# A nanobody against an IclR-type helix-turn-helix protein

An arginine stands on a helix at this binding site, with isoleucines and alanines around it. It belongs to the target, an HTH iclR-type domain-containing protein from Sphingopyxis, and offers a binder both a positive charge and a long hydrocarbon stem.

Target sequence: MFDPDREKPSADYLLRAMAIMKSMDAGANLISEISYATALPVTTVIRTAAILADDRIIKATLVGSDVELSFIRRGLPLQP

Starting nanobody: QVQLVETGGGLVQPGGSLKLSCAASGSSISRYLMGWYRQAPGKQRELVATMITDGVIFSEDSVKGRFTISRDNAKNTVYLQMNSLKPEDTAVYYCNADDVRYPGRDYWGQGTQVTVSS

Computed backbone of the complex, before any changes:
């Protein structure tokens, strides 16, 4: 659905999202691990993850005392 | 544009419990990343708990297992259940609604004081 009040993603968001997803590809899947690997504050990782989850790119799951991020819909369907 | 009002703070003994409420008006809480922050005297405001997606919460290490964020979309309200309270939990607690796609567009309540003391 079109939302005329939604702004386009900022360049800062896109860079953070790429860094987070790259760290996940490298095996850092817990929010704490991602924060350490990317040097982003935990709050920044959470905010970026919320956008990625709303866009159905990733999902978040409780794992013990942390949250694990994992990819959704890898390659099927391949459209963003 | 959302207005947030926190309630439920007060004085409680160590080991006690409190449940904070954050009533939202002007917009649905489902639009935002909802979270609780706290600020103790002389310290920076810090994240306490946030709901990343429905049913998935992240909590600061010092409150894990003791504090739980939840929400009731029908009442447009977010809660913080605080158990096993310690003197170190003494702070002003703030509700935050973060419109995450719009940098710098987040909204704060006025805060509610929680004091844990004998």
């Amino acid at each position: 659905m079109f939302d005329p009040d939604r702004e386009k993603p900022s360049a800062d968001y896109l860079l953070r999202a790429m860094a987070i997803m790259k760290s996940m590809d490298a095996g850092a899947n817990l929010i704490s691990e991602i924060s350490y690997a990317t040097a982003l504050p935990v709050t920044t990782v959470i905010r970026t993850a919320a956008i990625l989850a709303d866009d159905r790119i990733i999902k978040a799951t409780l794992v013990g005392s942390d949250v694990e991020l994992s990819f959704i819909r890898r390659g099927l369907p391949l459209q963003p | 544009q959302v207005q947030l009002v926190e309630t439920g703070g007060g004085l409680v003994q160590p080991g006690g419990s409190l449940k904070l409420s954050c009533a939202a008006s002007g917009s649905s809480i489902s639009r935002y990343l909802m979270g609780w922050y706290r600020q103790a005297p002389g310290k920076q405001r810090e994240l306490v708990a946030t709901m990343i997606t429905d049913g998935v919460i992240f909590s600061e290490d010092s409150v894990k297992g003791r504090f739980t964020i939840s929400r009731d979309n029908a009442k447009n309200t977010v809660y913080l259940q605080m158990n096993s309270l310690k003197p170190e939990d003494t702070a002003v607690y703030y509700c935050n609604a973060d419109d995450v796609r719009y940098p710098g567009r987040d909204y704060w309540g006025q805060g509610t004081q929680v004091t844990v003391s004998s």

All structures and outcomes here are computed predictions, untested by experiment. Each design is made from, and compared with, the best so far, called the current lead. Substitutions are always in the nanobody, and numbering is sequential along each chain, with no antibody scheme.

## The binding loops and the central helix

What follows from T53W+R101N, in CDR2 and CDR3? The modelled interface deteriorates sharply. In the starting design, T53 only grazes the target's A53, while R101 lies against I51 and forms salt bridges with D54 and D55. Asparagine gives up that charge and tryptophan adds much bulk. The variant has no reliable placement on the target, so either could be responsible.

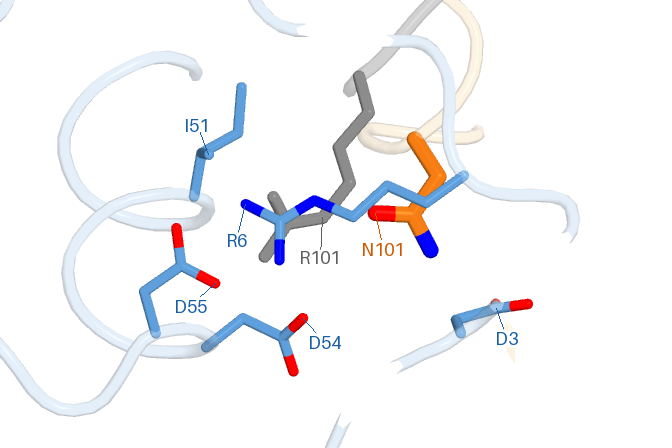
R101N with the target's R6, I51, D54 and D55, showing the old side chain in gray, the new one in orange and target residues in blue. Each close-up shows one of several predicted models, with close polar atoms joined by dashes; the text counts only contacts that most of the models share.

How does D98L+G104Y, both in CDR3, fare? The modelled interface improves, and this design becomes the current lead. L98 rests against the target's R47 where D98 made a salt bridge. Y104 reaches the target's P9, Y13 and I51, whereas glycine had no stable contact. The nanobody also shifts: its N96 gains a hydrogen bond to R47, its V100 moves from R47 to A50 and D54, and its R101 leaves I51 and D54. Added nonpolar contact plausibly outweighs the lost charge pairs, though the substitutions cannot be credited separately.

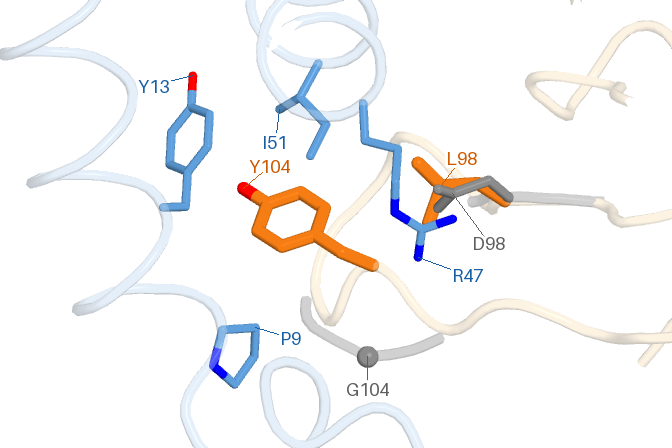
D98L+G104Y with the target's P9, Y13, R47 and I51, the old binder overlaid on the new pose.

What about I52T in CDR2? The modelled interface deteriorates. I52 sits against the target's I46 and V67, and the smaller, more polar threonine holds neither. The nanobody's L33 picks up I46 and its Y37 hydrogen-bonds to T43, but these gains apparently cannot replace hydrophobic packing at position 52.

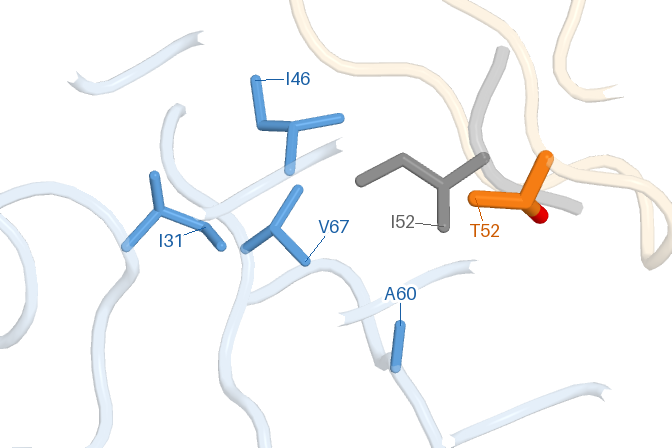
I52T with the target's I31, I46, A60 and V67.

Where does F58Y+L98E, in CDR2 and CDR3, leave the design? The modelled interface deteriorates greatly. Y58 keeps phenylalanine's contacts with the target's I31, V42, I46 and V67, and E98 adds a salt bridge to R47. However, the pose moves, costing N96 its bond to R47 and both L33 and V100 their contact with A50, even as R101 pairs with D54 and D55. Polar groups may be costly to bury here, and extra salt bridges evidently guarantee nothing.

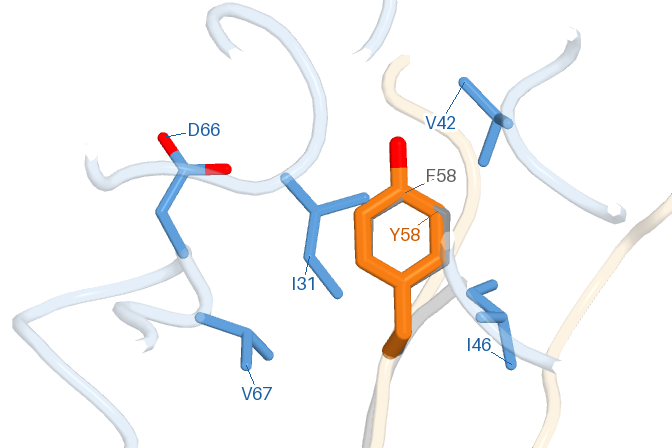
F58Y with the target's I31, V42, I46, D66 and V67.

And Y104N+D106T in CDR3? There is a large deterioration in the modelled interface. Y104 covers the target's P9, Y13 and I51, and in the current lead D106 forms a salt bridge with R47. Neither replacement keeps a lasting contact, and N96 loses its bond to R47. An aromatic contact and a charge pair vanish together, so their shares of the loss are unknown.

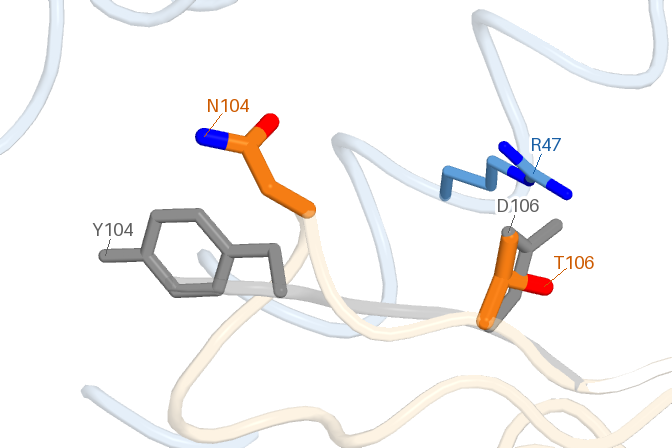
Y104N+D106T with the target's R47, the old binder overlaid on the new pose.

What does V100L do in CDR3? The modelled interface improves, and the leucine is carried forward. Both side chains touch the target's A50, I51 and D54, so the partners alone do not explain the gain. Leucine reaches slightly farther and probably fits the same helix surface more closely.

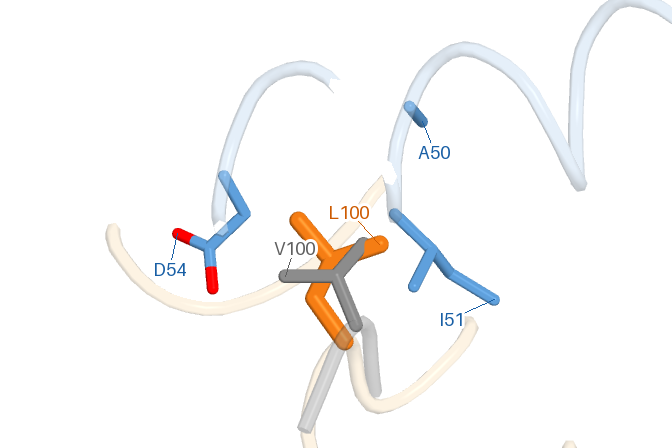
V100L with the target's A50, I51 and D54.

How does I52F+L98F, in CDR2 and CDR3, compare? Here the modelled interface improves, and both phenylalanines join the current lead. F52 keeps the target's I46 and trades V67 for A49, A50 and A60. F98 keeps R47 and adds I51, while the nanobody's L33 gains I46. Small alanines leave room for a ring, and an aromatic face can lie along an arginine, so either substitution may contribute.

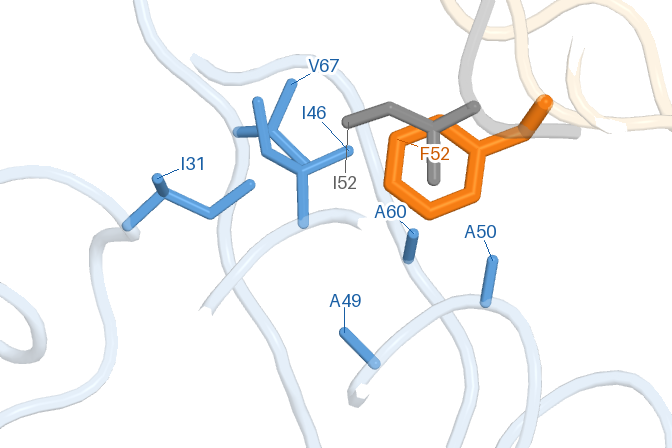
I52F with the target's I31, I46, A49, A50, A60 and V67.

## CDR3 and the surface it covers

What happens with F98R+P103T? The modelled interface deteriorates severely. R98 still touches the target's R47 but loses I51 and puts two positive charges side by side. T103 merely brushes E7 and K8, where proline had no regular partner. The nanobody's Y102 and Y104 also lose S10 and Y13, respectively. Repulsion is a likely cause, although removing proline may loosen the loop too.

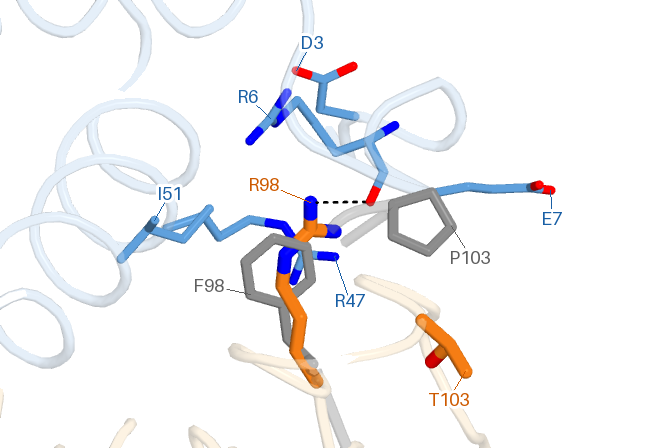
F98R+P103T with the target's R6, E7, R47 and I51.

What is the effect of Y102G? The modelled interface deteriorates. Y102 leans on the target's S10, a contact glycine does not keep, and the nanobody's Y104 lets go of Y13. This suggests that a side chain at 102 helps hold the loop against the target's N-terminal region.

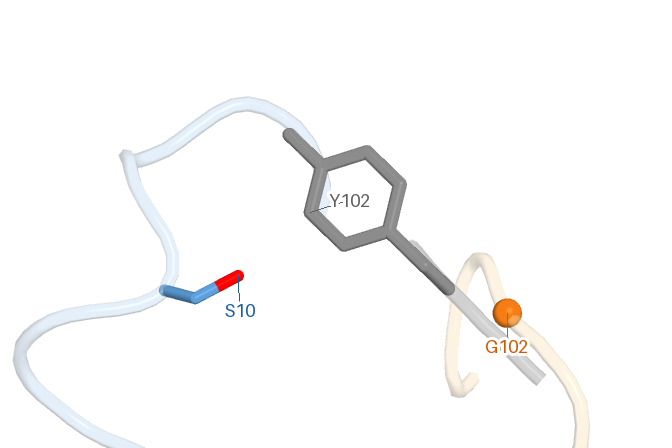
Y102G with the target's S10.

How does L100F turn out? It brings a deterioration of the modelled interface. Phenylalanine meets the same target residues as leucine, A50, I51 and D54, but the nanobody's Y102 loses S10. The ring may be bulky enough to displace the loop. With valine also behind leucine, the position seems to favor an intermediate size.

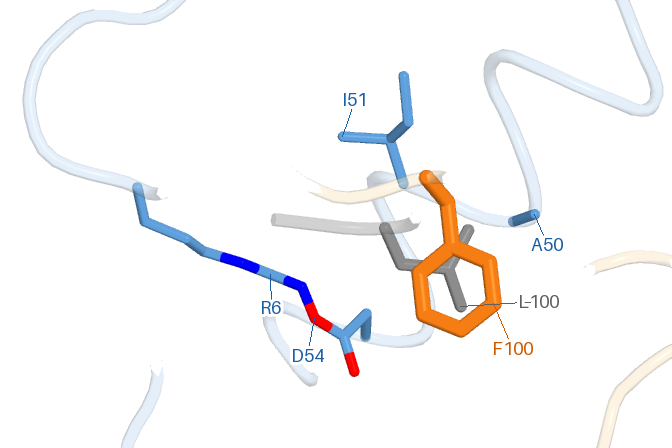
L100F with the target's R6, A50, I51 and D54.

## Around the target's I46 and R47

What comes of L33V+N96D, in CDR1 and CDR3? With this pair the modelled interface deteriorates. L33 spans the target's I46, R47 and A50, while the shorter valine scarcely reaches A50. D96 turns asparagine's hydrogen bond with R47 into a salt bridge, and the nanobody's F52 gains I31. Lost packing at 33 is a plausible cause, but the aspartate may carry its own cost.

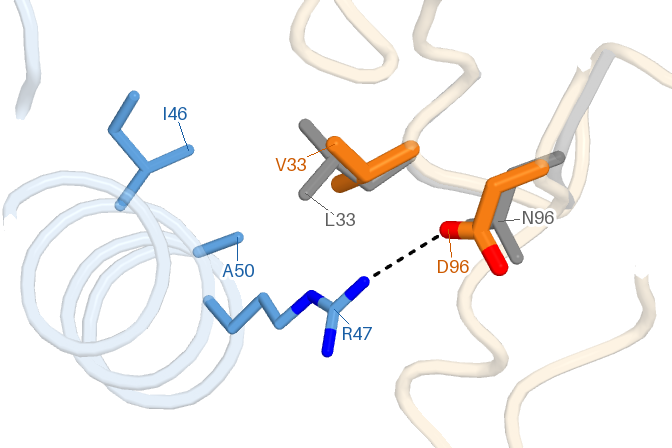
L33V+N96D with the target's I46, R47 and A50.

Consider F52I+D106E, in CDR2 and CDR3: what is the result? The modelled interface deteriorates. I52 keeps the target's I46 and A50 and regains V67, but gives up A49 and A60. E106 preserves the salt bridge to R47 on a longer side chain. The ring may cover this patch better, though the glutamate prevents a clean comparison.

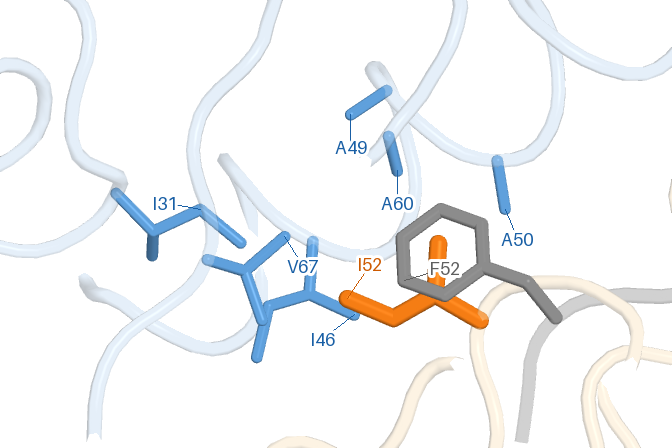
F52I with the target's I31, I46, A49, A50, A60 and V67.

How does the design respond to L33K+L100M, in CDR1 and CDR3? Its modelled interface deteriorates drastically. The leucines together cover the target's I46, R47, A50, I51 and D54, and the variant has no dependable pose from which to read new contacts. Lysine would bring a positive charge onto a greasy patch beside R47, making it the likelier culprit, but methionine's effect is not isolated.

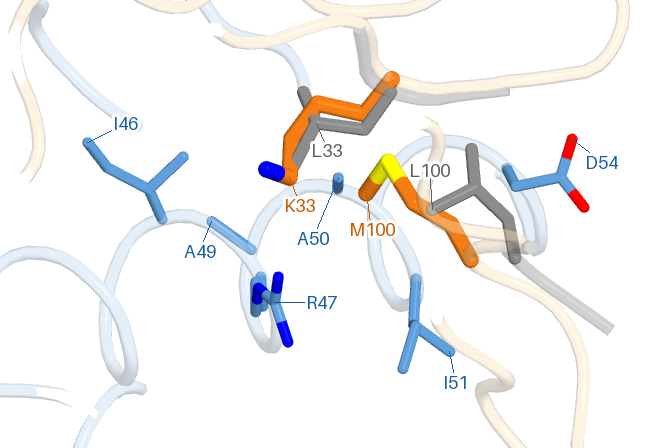
L33K+L100M with the target's I46, R47, A50, I51 and D54, the variant overlaid on the earlier pose.

What of L33I+L100V at the same positions? The modelled interface deteriorates by a wide margin. I33 retains only the target's A50, losing I46 and R47. V100 keeps A50, I51 and D54 but reverses an earlier gain. Both replacements branch next to the backbone, and probably lack leucine's shape and reach despite being hydrophobic.

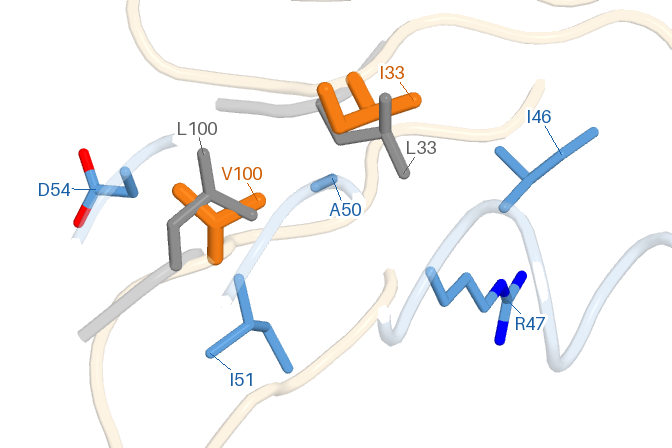
L33I+L100V with the target's I46, R47, A50, I51 and D54.

## The edges of the site

What does P103T+D106E in CDR3 produce? A deterioration in the modelled interface follows. Neither proline nor threonine at 103 holds the target, and E106 pairs with the target's R47 as aspartate does, so direct contacts explain little. The nanobody's Y102 loses S10, as in the other design containing P103T, hinting that proline shapes the loop.

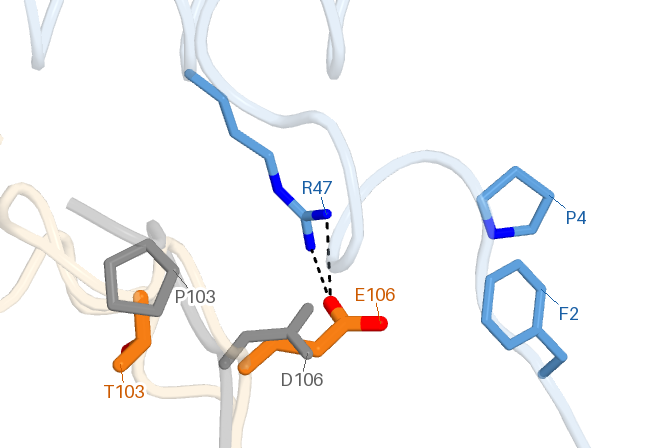
P103T+D106E with the target's F2, P4 and R47.

And F98L+D106N, also in CDR3? The modelled interface deteriorates steeply. L98 keeps the target's R47 but loses I51, and the nanobody's L33 loses I46. N106 replaces the salt bridge with hydrogen bonds to R47 and D5, and also lies against D5. These neutral contacts apparently do not make up for losing ring and charge together.

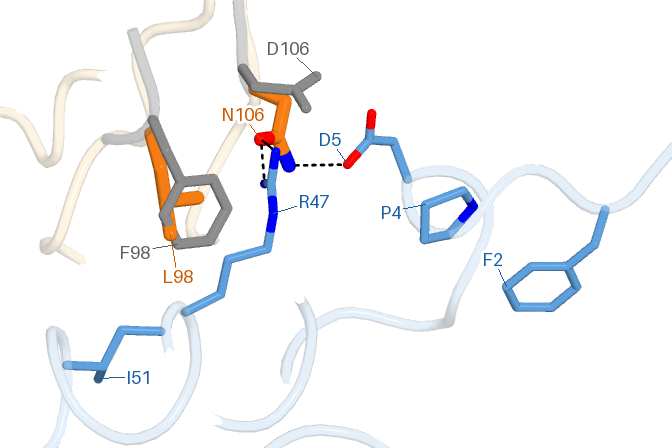
F98L+D106N with the target's F2, P4, D5, R47 and I51.

Where does F58R+Y102E, in CDR2 and CDR3, stand? The modelled interface is essentially unchanged, and the current lead is kept. R58 retains the target's I31 and V67, loses V42 and I46, and gains a salt bridge with D66. E102 hydrogen-bonds to S10 where tyrosine rested against it. Both positions may tolerate charge when a polar partner is available, or a gain at one may mask a loss at the other.

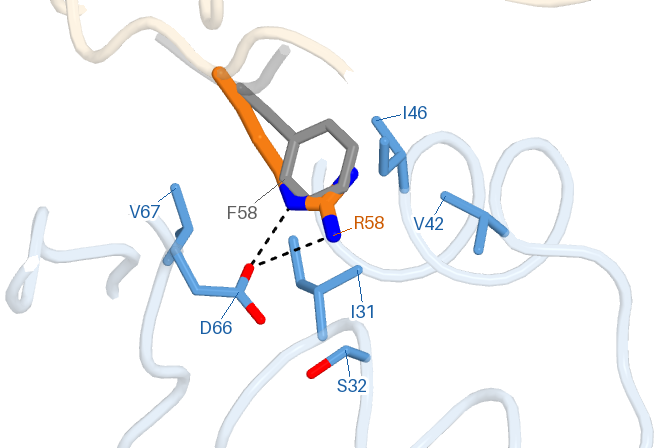
F58R with the target's I31, V42, I46, D66 and V67.

## What this target wants

The best design comes from the I52F+L98F step and differs from the start by I52F+D98F+V100L+G104Y. Its modelled interface is confidently predicted and greatly improved over the starting one.

Final nanobody: QVQLVETGGGLVQPGGSLKLSCAASGSSISRYLMGWYRQAPGKQRELVATMFTDGVIFSEDSVKGRFTISRDNAKNTVYLQMNSLKPEDTAVYYCNAFDLRYPYRDYWGQGTQVTVSS

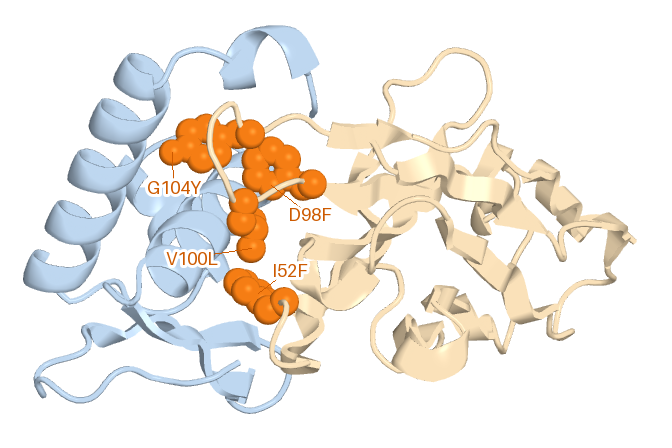
The final complex, with the target in pale blue, the binder in pale orange and side chains that differ from the start as orange spheres.

The predictions favor close-fitting nonpolar cover over the target's helix from I46 to I51. That means leucine at nanobody positions 33 and 100 and phenylalanine at 52 and 98, with Y104 extending the cover to the target's Y13. F58 covers the target's I31, V42, I46 and V67. The evidence is cleanest for leucine at 100 and a sizeable hydrophobic residue at 52, since most other preferences rest on paired substitutions.

Around the target's R47, the favored arrangement divides the work: the nanobody's L33 and F98 lie against it, Y37 and N96 hydrogen-bond to it, and D106 supplies the opposite charge. Nanobody position 102 appears to need a side chain that reaches the target's S10, and P103 may support that part of the loop.

The predictions argue against charge of either sign at nanobody position 98, lysine or early-branching side chains at 33, threonine at 52, valine or phenylalanine at 100, glycine at 102, and removing the charge at 106. Above all, they discourage trading well-fitted packing on the central helix for an extra salt bridge.